# Substitutions in a nanobody designed against FliJ

The target was the flagellar FliJ protein from Thermodesulfobacteriales.

Target sequence: MKRPPRILKTLLSIRELREERARERLGLALSALKNATRDLEQISELQESLFSELSGRELSGKDLFLYGQGLEATFYERRRAEEKCQARKEEVENLRKELEKAHREKRVVERLYERLRRKYRHEEERNFFKEMDDLALMRGGRS

Starting nanobody, numbered sequentially along the chain: DVQLVESGGGLVQPGGSLRLSCAASESISNRRYSAWYRQGPGEQRELVAVIISAESIFYADSVKGRFTISRDNAKNMVYLLMSNLRPEDTAVYYCNRSSGSPWGQGTQVTVSS

Co-folded model of the target and the binder:
Amino acid sequence: MKRPPRILKTLLSIRELREERARERLGLALSALKNATRDLEQISELQESLFSELSGRELSGKDLFLYGQGLEATFYERRRAEEKCQARKEEVENLRKELEKAHREKRVVERLYERLRRKYRHEEERNFFKEMDDLALMRGGRS
Amino acid sequence: DVQLVESGGGLVQPGGSLRLSCAASESISNRRYSAWYRQGPGEQRELVAVIISAESIFYADSVKGRFTISRDNAKNMVYLLMSNLRPEDTAVYYCNRSSGSPWGQGTQVTVSS
């Protein structure tokens, strides 16, 4: 059995780099999703606070106008934040699929390389033991 | 839990101007909404201005046209520019968020002739 081809080892290295780059891209997208989710939560908390103050306090007409403007702004900002979150989720899903593809492509080459390496090692071990048996026969002859 | 420190208050005459500043302890929170509140003597704390984004800013009717809230994300600062101040604007001003941020000491603004 021939040693595993050098080109196969080089291909494995390339596939490993592709997987690592895909992992990095996914990591950045996950961070962006986390930030977008935090923004949505903060806008929702403001909206809930404005509703709570509106319902839980004796407010003047000026206060009602203020909280009304605030609620209107939070509806607008919440919808924008929801759209951003959805876009980030779609990006994460696409990059997760790309990472899975890169991993599978690496695993194909990795399994082939390991199979060829094991066959090569097995042949080397068999040849070594055969040589040792031949040397023992020459030394011992009878013994 | 961002720490917020208010400054820039003082004594001014009616019609005067002041700029209040709010420093945040963490830069990674530059996308959170920011608000200014005030509490006058013997009064409940009231919301004065809110900034959610450059496109979403709102004010209490009593300060609309006179006060301007702004944010410098690079410096992690929120500002309240107060113009044409009136005696009824006399209060301790607080920078805060409505969702559980601890209140600071505030900064006193006194408008008096």
């Amino acid at each position: 059995m021939k040693r595993p081809p050098r080109i196969l080892k080089t291909l494995l290295s390339i596939r490993e780099l592709r997987e690592e780059r895909a992992r990095e891209r996914l990591g950045l997208a996950l961070s962006a999703l986390k930030n977008a989710t935090r923004d949505l939560e903060q806008i929702s908390e403001l909206q809930e606070s404005l509703f709570s103050e509106l319902s839980g306090r004796e407010l003047s007409g000026k206060d009602l106008f203020l909280y009304g403007q605030g609620l209107e702004a939070t509806f607008y900002e919440r919808r924008r934040a929801e759209e951003k979150c959805q876009a980030r989720k779609e990006e994460v899903e696409n990059l997760r699929k790309e990472l899975e593809k890169a991993h599978r492509e690496k695993r194909v080459v990795e399994r082939l390389y390991e199979r060829l390496r094991r066959k090569y090692r097995h042949e080397e071990e068999r040849n070594f033991f055969k040589e040792m048996d031949d040397l023992a026969l020459m030394r011992g002859g009878r013994s | 839990d961002v720490q917020l420190v208010e400054s820039g208050g003082g004594l001014v005459q009616p019609g005067g101007s002041l700029r209040l500043s709010c420093a945040a302890s963490e830069s990674i929170s530059n996308r959170r909404y920011s608000a200014w509140y005030r509490q006058g003597p013997g009064e409940q704390r009231e919301l004065v201005a809110v900034i959610i984004s450059a496109e979403s800013i709102f004010y209490a009717d009593s300060v609309k046209g006179r006060f301007t809230i702004s944010r410098d994300n690079a410096k992690n600062m929120v500002y309240l520019l107060m113009s044409n101040l009136r005696p009824e604007d006399t209060a301790v001003y607080y920078c805060n968020r409505s969702s559980g941020s601890p209140w600071g000491q505030g900064t006193q603004v006194t408008v008096s002739s």

All structures and effects on binding were computed predictions, not measurements.

## R to K at position 32

The binder's R32, in CDR1, packed against target Q42. With lysine in its place, predicted binding rose, and the substitution was kept. K32 contacted target D39, Q42 and I43 and formed a backbone hydrogen bond with Q42. Its slimmer side chain may have fitted this helix better while preserving the positive charge.

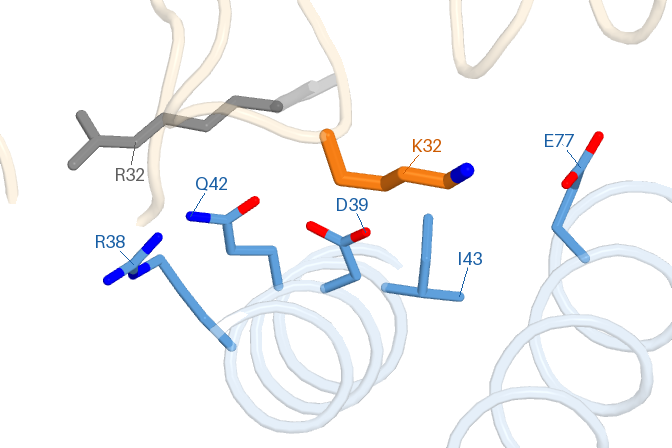
R to K at position 32 near target D39, Q42 and I43, with the old side chain gray, the new one orange and target residues blue. Only one of the repeated predictions is pictured each time, with dashes for its possible hydrogen bonds; a bond that most other predictions lack is treated as absent in the text.

## I to G at position 52

The binder's I52, in CDR2, lay against target L46 and E77. The glycine variant was predicted to be severely impaired and was discarded. It could not be placed reliably on the target, probably because glycine removed a hydrophobic contact and loosened the loop.

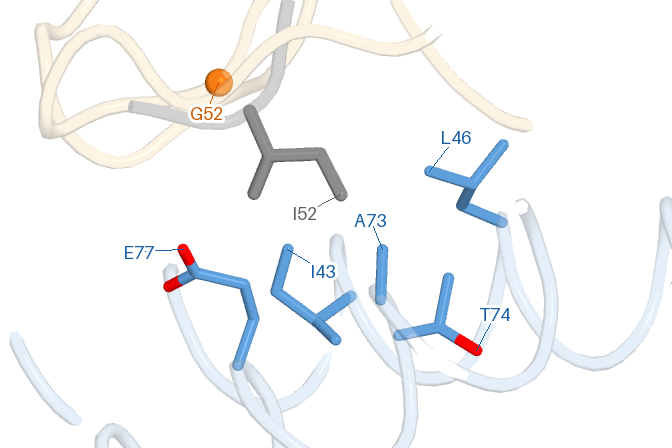
I to G at position 52, overlaid on the earlier pose near target L46 and E77.

## N to D at position 30 and Y to M at position 33

In CDR1, N30 made a backbone hydrogen bond with target Q42, and Y33 rested on target Q42 and L46. In the predictions, this variant fell far below the best design so far and was rejected. No dependable binding arrangement emerged. Losing the aromatic ring or adding negative charge near an acidic surface could each have been responsible.

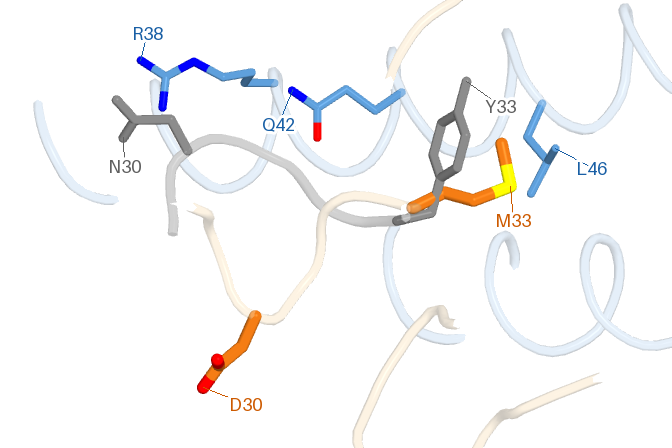
N to D at position 30 and Y to M at position 33, overlaid on the earlier pose near target R38, Q42 and L46.

## Y to I at position 33

The binder's Y33, which touched target Q42 and L46, was next replaced alone. Isoleucine was expected to make binding much weaker, so tyrosine stayed. The variant's position on the target was uncertain. As with methionine, hydrophobicity apparently could not replace tyrosine's broad ring and hydroxyl group.

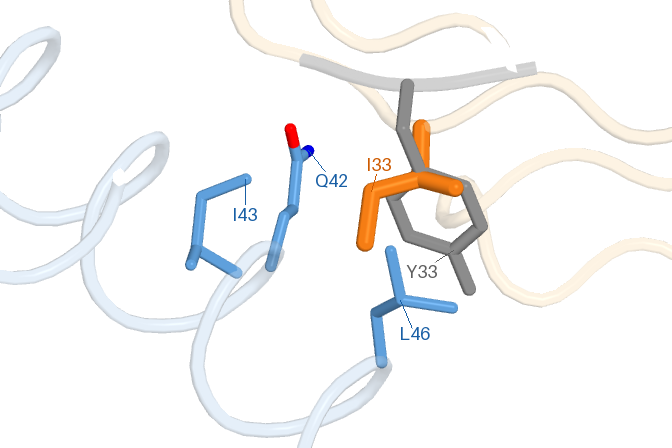
Y to I at position 33, overlaid on the earlier pose near target Q42, I43 and L46.

## S to R at position 56 and S to T at position 99

S56 in CDR2 packed against and hydrogen-bonded to target E77, while S99 in CDR3 touched target E45. Compared with the best design so far, the variant was the better predicted binder, and both substitutions were carried forward.

R56 lay on target A73 and Y76, whereas T99 only grazed target E48 and S49. The binder also shifted, forming salt bridges from its R31 to target E45 and its K32 to target D39. K32 lost its packing on target Q42 and I43 and approached the like-charged target K84, and binder Y33 left target L46. The new charge pairs may explain the gain, which could not be assigned to either substitution.

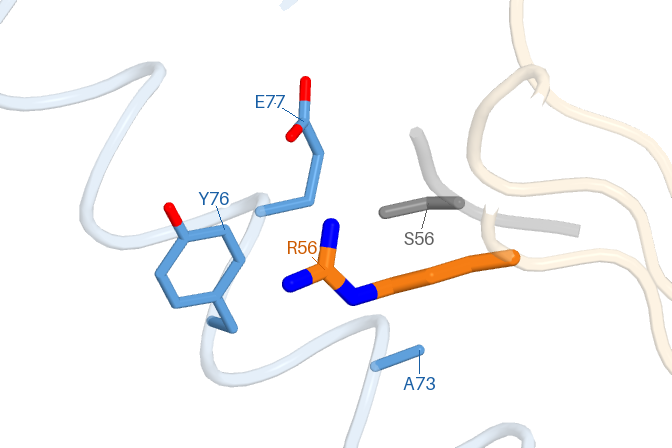
S to R at position 56, with target A73, Y76 and E77.

## I to Y at position 51 and I to V at position 52

In CDR2, I51 had only marginal contact with target L46, and I52 now sat against target A73 and E77. Modelled binding increased, making this variant the best design so far. Y51 and V52 kept their predecessors' contacts, while binder V50 gained packing on target L50 and binder T99 hydrogen-bonded to the backbone of target E48. The pair may have let the binder seat more closely, although their contributions were not separated.

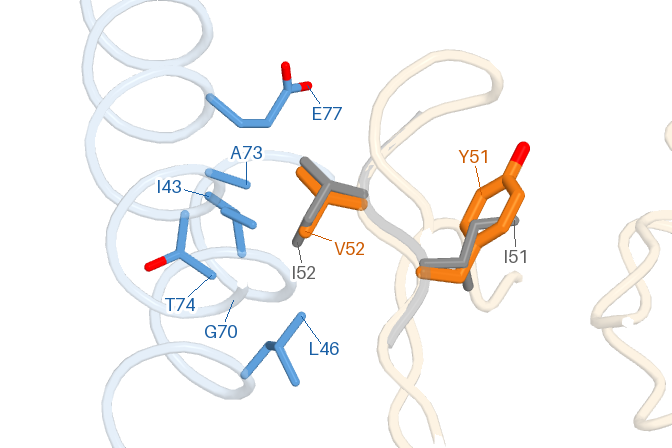
I to Y at position 51 and I to V at position 52, with target L46, A73 and E77.

## V to S at position 52

The binder's V52 packed against target A73 and E77. The serine variant was computed to be a far poorer binder and was dropped. It lacked a credible pose. Together with the glycine result, this suggested that the position needed nonpolar bulk.

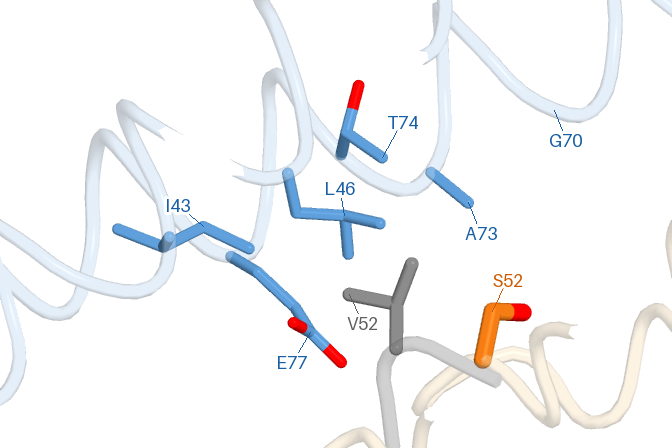
V to S at position 52, overlaid on the earlier pose near target A73 and E77.

## R to S at position 31 and R to Y at position 56

The binder's R31 formed a salt bridge with target E45, and its R56 contacted target A73 and Y76. This variant's predicted binding was comparable to that of the best design so far, and it was not adopted. S31 touched target Q42, and Y56 retained only target A73. Binder K32 gained packing on target D39 but lost its hydrogen bond with target Q42, binder N96 left target L46, and binder T99 bonded to the backbone of target S49. The new contacts may have offset the losses.

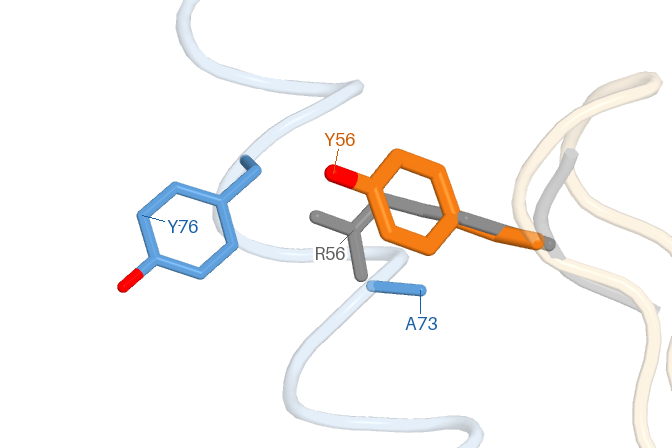
R to Y at position 56, with target A73 and Y76.

## K to N at position 32

The binder's K32 made a salt bridge with target D39 and a backbone hydrogen bond with target Q42. Asparagine was expected to make binding neither stronger nor weaker, and lysine was retained. N32 hydrogen-bonded to D39 and kept the bond with Q42, suggesting that a neutral donor could serve in place of the charge.

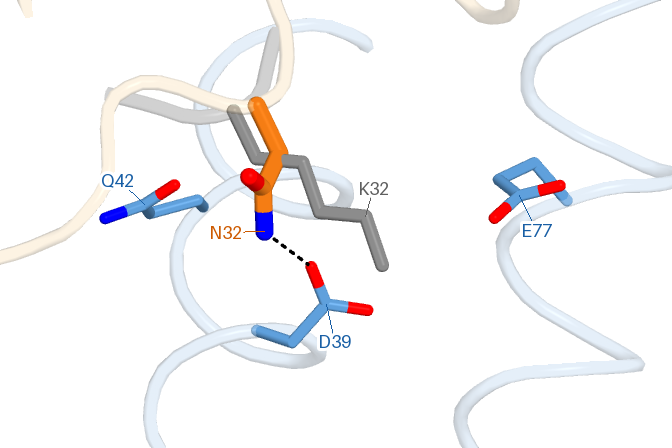
K to N at position 32, with target D39, Q42 and E77.

## V to M at position 52 and R to G at position 97

V52 in CDR2 touched target A73 and E77, and R97 in CDR3 made a backbone hydrogen bond with target S49. The best design so far was by far the better predicted binder and remained in place. The variant had no trustworthy placement. The longer methionine may have crowded the site, or glycine may have made CDR3 too flexible.

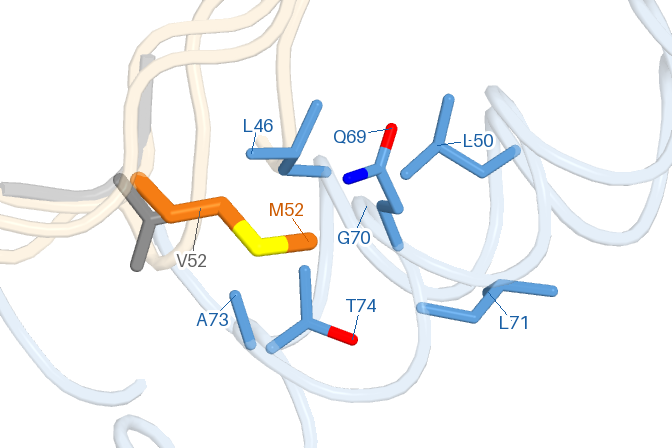
V to M at position 52, overlaid on the earlier pose near target L46, G70 and A73.

## S to H at position 98 and T to R at position 99

In CDR3, S98 packed against and hydrogen-bonded to target E45, and T99 bonded to the backbone of target E48. Predicted binding stayed level, and neither substitution was kept. H98 preserved the hydrogen bond, R99 packed on E45 and formed a salt bridge with E48, and binder R97 gained a hydrogen bond to target S52. Exposed salt bridges compete with water, which may explain the lack of benefit.

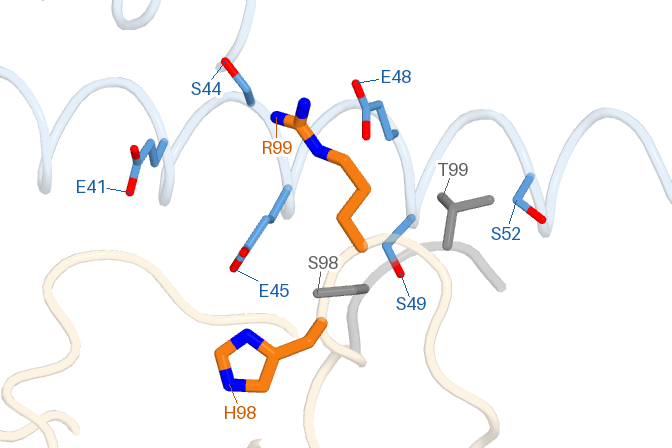
S to H at position 98 and T to R at position 99, with target E45, E48 and S52.

## N to V at position 30

The binder's N30 made a backbone hydrogen bond with target Q42. The valine variant was an equivalent binder in the predictions and was set aside. The bond persisted, presumably because it did not require the asparagine side chain.

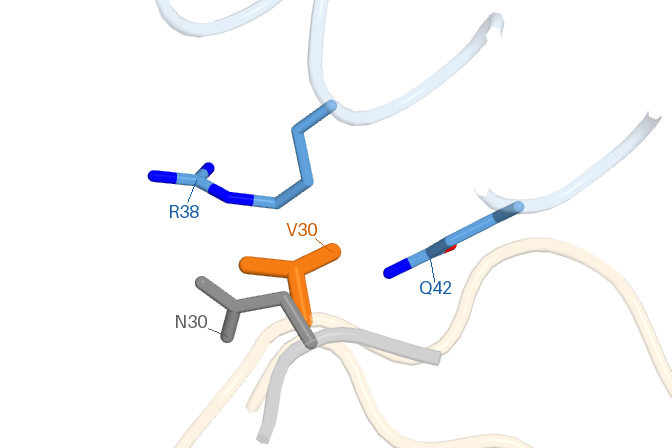
N to V at position 30, with target R38 and Q42.

## R to S at position 56 and T to S at position 99

The binder's R56 lay on target A73 and Y76, and its T99 bonded to the backbone of target E48. With both starting serines restored, predicted binding roughly matched the best design so far, which was retained. S56 only brushed A73, and S99 packed on E48. The pair that had helped earlier thus seemed dispensable once positions 51 and 52 had changed.

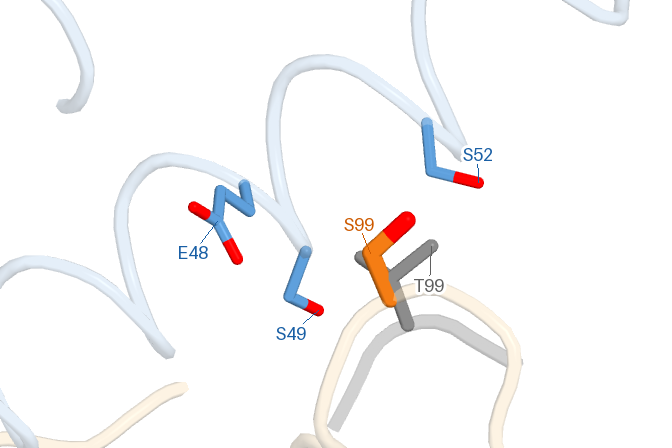
T to S at position 99, with target E48, S49 and S52.

## R to S at position 56

The binder's R56, resting on target A73 and Y76, was then reverted alone. No appreciable change in binding was expected, and arginine stayed. S56 scarcely reached A73, while binder K32 gained packing on target D39. The contact with Y76 appeared to contribute little.

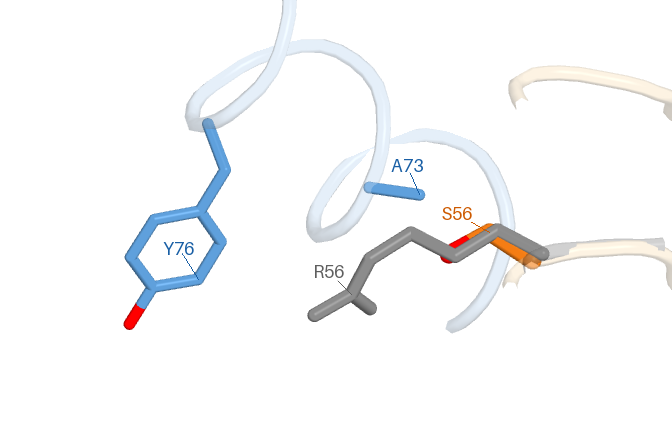
R to S at position 56, with target A73 and Y76.

## R to S at position 56 and S to A at position 101

The binder's R56 contacted target A73 and Y76, whereas S101 in CDR3 had no consistent target partner. Neither this variant nor the best design so far was clearly the better predicted binder, so the substitutions were not kept. S56 again grazed A73, and binder T99 exchanged its bond to the backbone of target E48 for another hydrogen bond to that residue. A101 also lacked steady contact, which probably explained its tolerance.

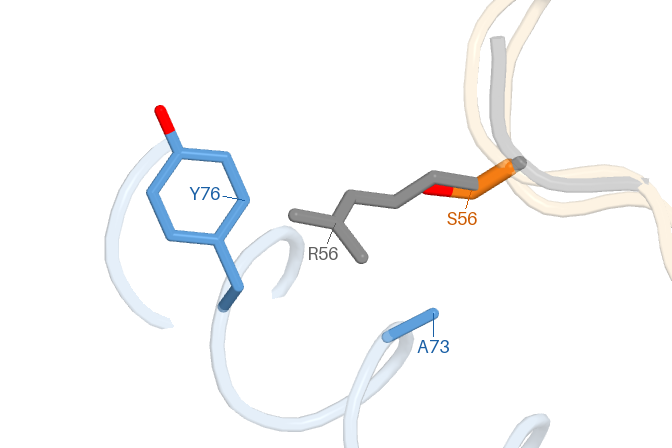
R to S at position 56, with target A73 and Y76.

## N to L at position 30

The binder's N30 met target Q42 through a backbone hydrogen bond. With leucine, computed binding held steady, and asparagine was retained. The bond survived, although binder N96 lost its packing on target L46. As with valine, the side chain seemed to matter little.

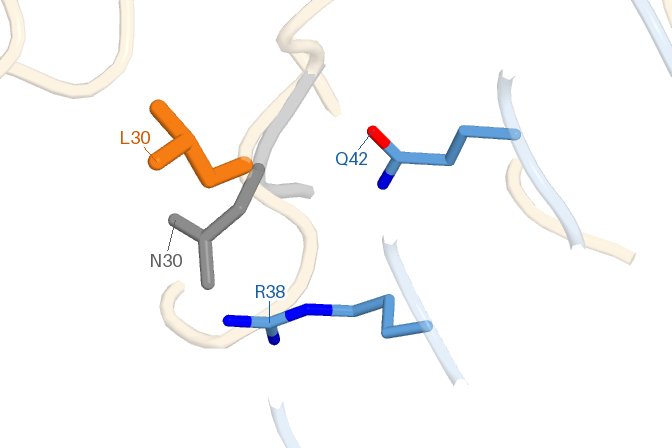
N to L at position 30, with target R38 and Q42.

## The final design

The best design overall carried K32, Y51, V52, R56 and T99. It was predicted to bind far better than the starting nanobody, with moderate confidence in the interface.

Final sequence: DVQLVESGGGLVQPGGSLRLSCAASESISNRKYSAWYRQGPGEQRELVAVYVSAERIFYADSVKGRFTISRDNAKNMVYLLMSNLRPEDTAVYYCNRSTGSPWGQGTQVTVSS

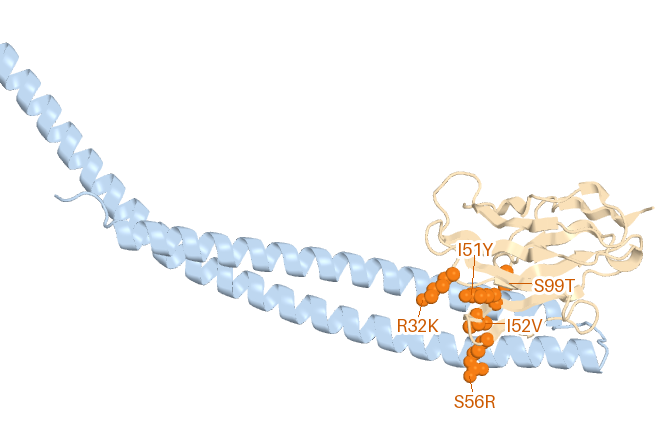
The final complex, with the target pale blue, the binder pale orange and side chains that differ from the start as orange spheres.

## What the predictions favored against FliJ

The predictions favored tyrosine at binder position 33, which finally contacted target D39, Q42 and I43 and hydrogen-bonded to target E77. At binder position 52, they favored a branched hydrophobic residue, valine or isoleucine, against target A73 and E77. Binder L47, V50 and F58 covered a largely nonpolar patch including target L50, L66, Y67 and A73, and binder Y37 and W103 packed on target E53, but none of these was varied.

Basic or hydrogen-bonding side chains at binder positions 31, 32, 98 and 99 suited the acidic stripe of target D39, E45 and E48, although extra charge brought no clear predicted gain. Binder positions 30, 56 and 101 tolerated several side chains.

The predictions disfavored glycine or serine at binder position 52 and isoleucine at position 33. They also disfavored D30 with M33 and M52 with G97, which were tested only as pairs.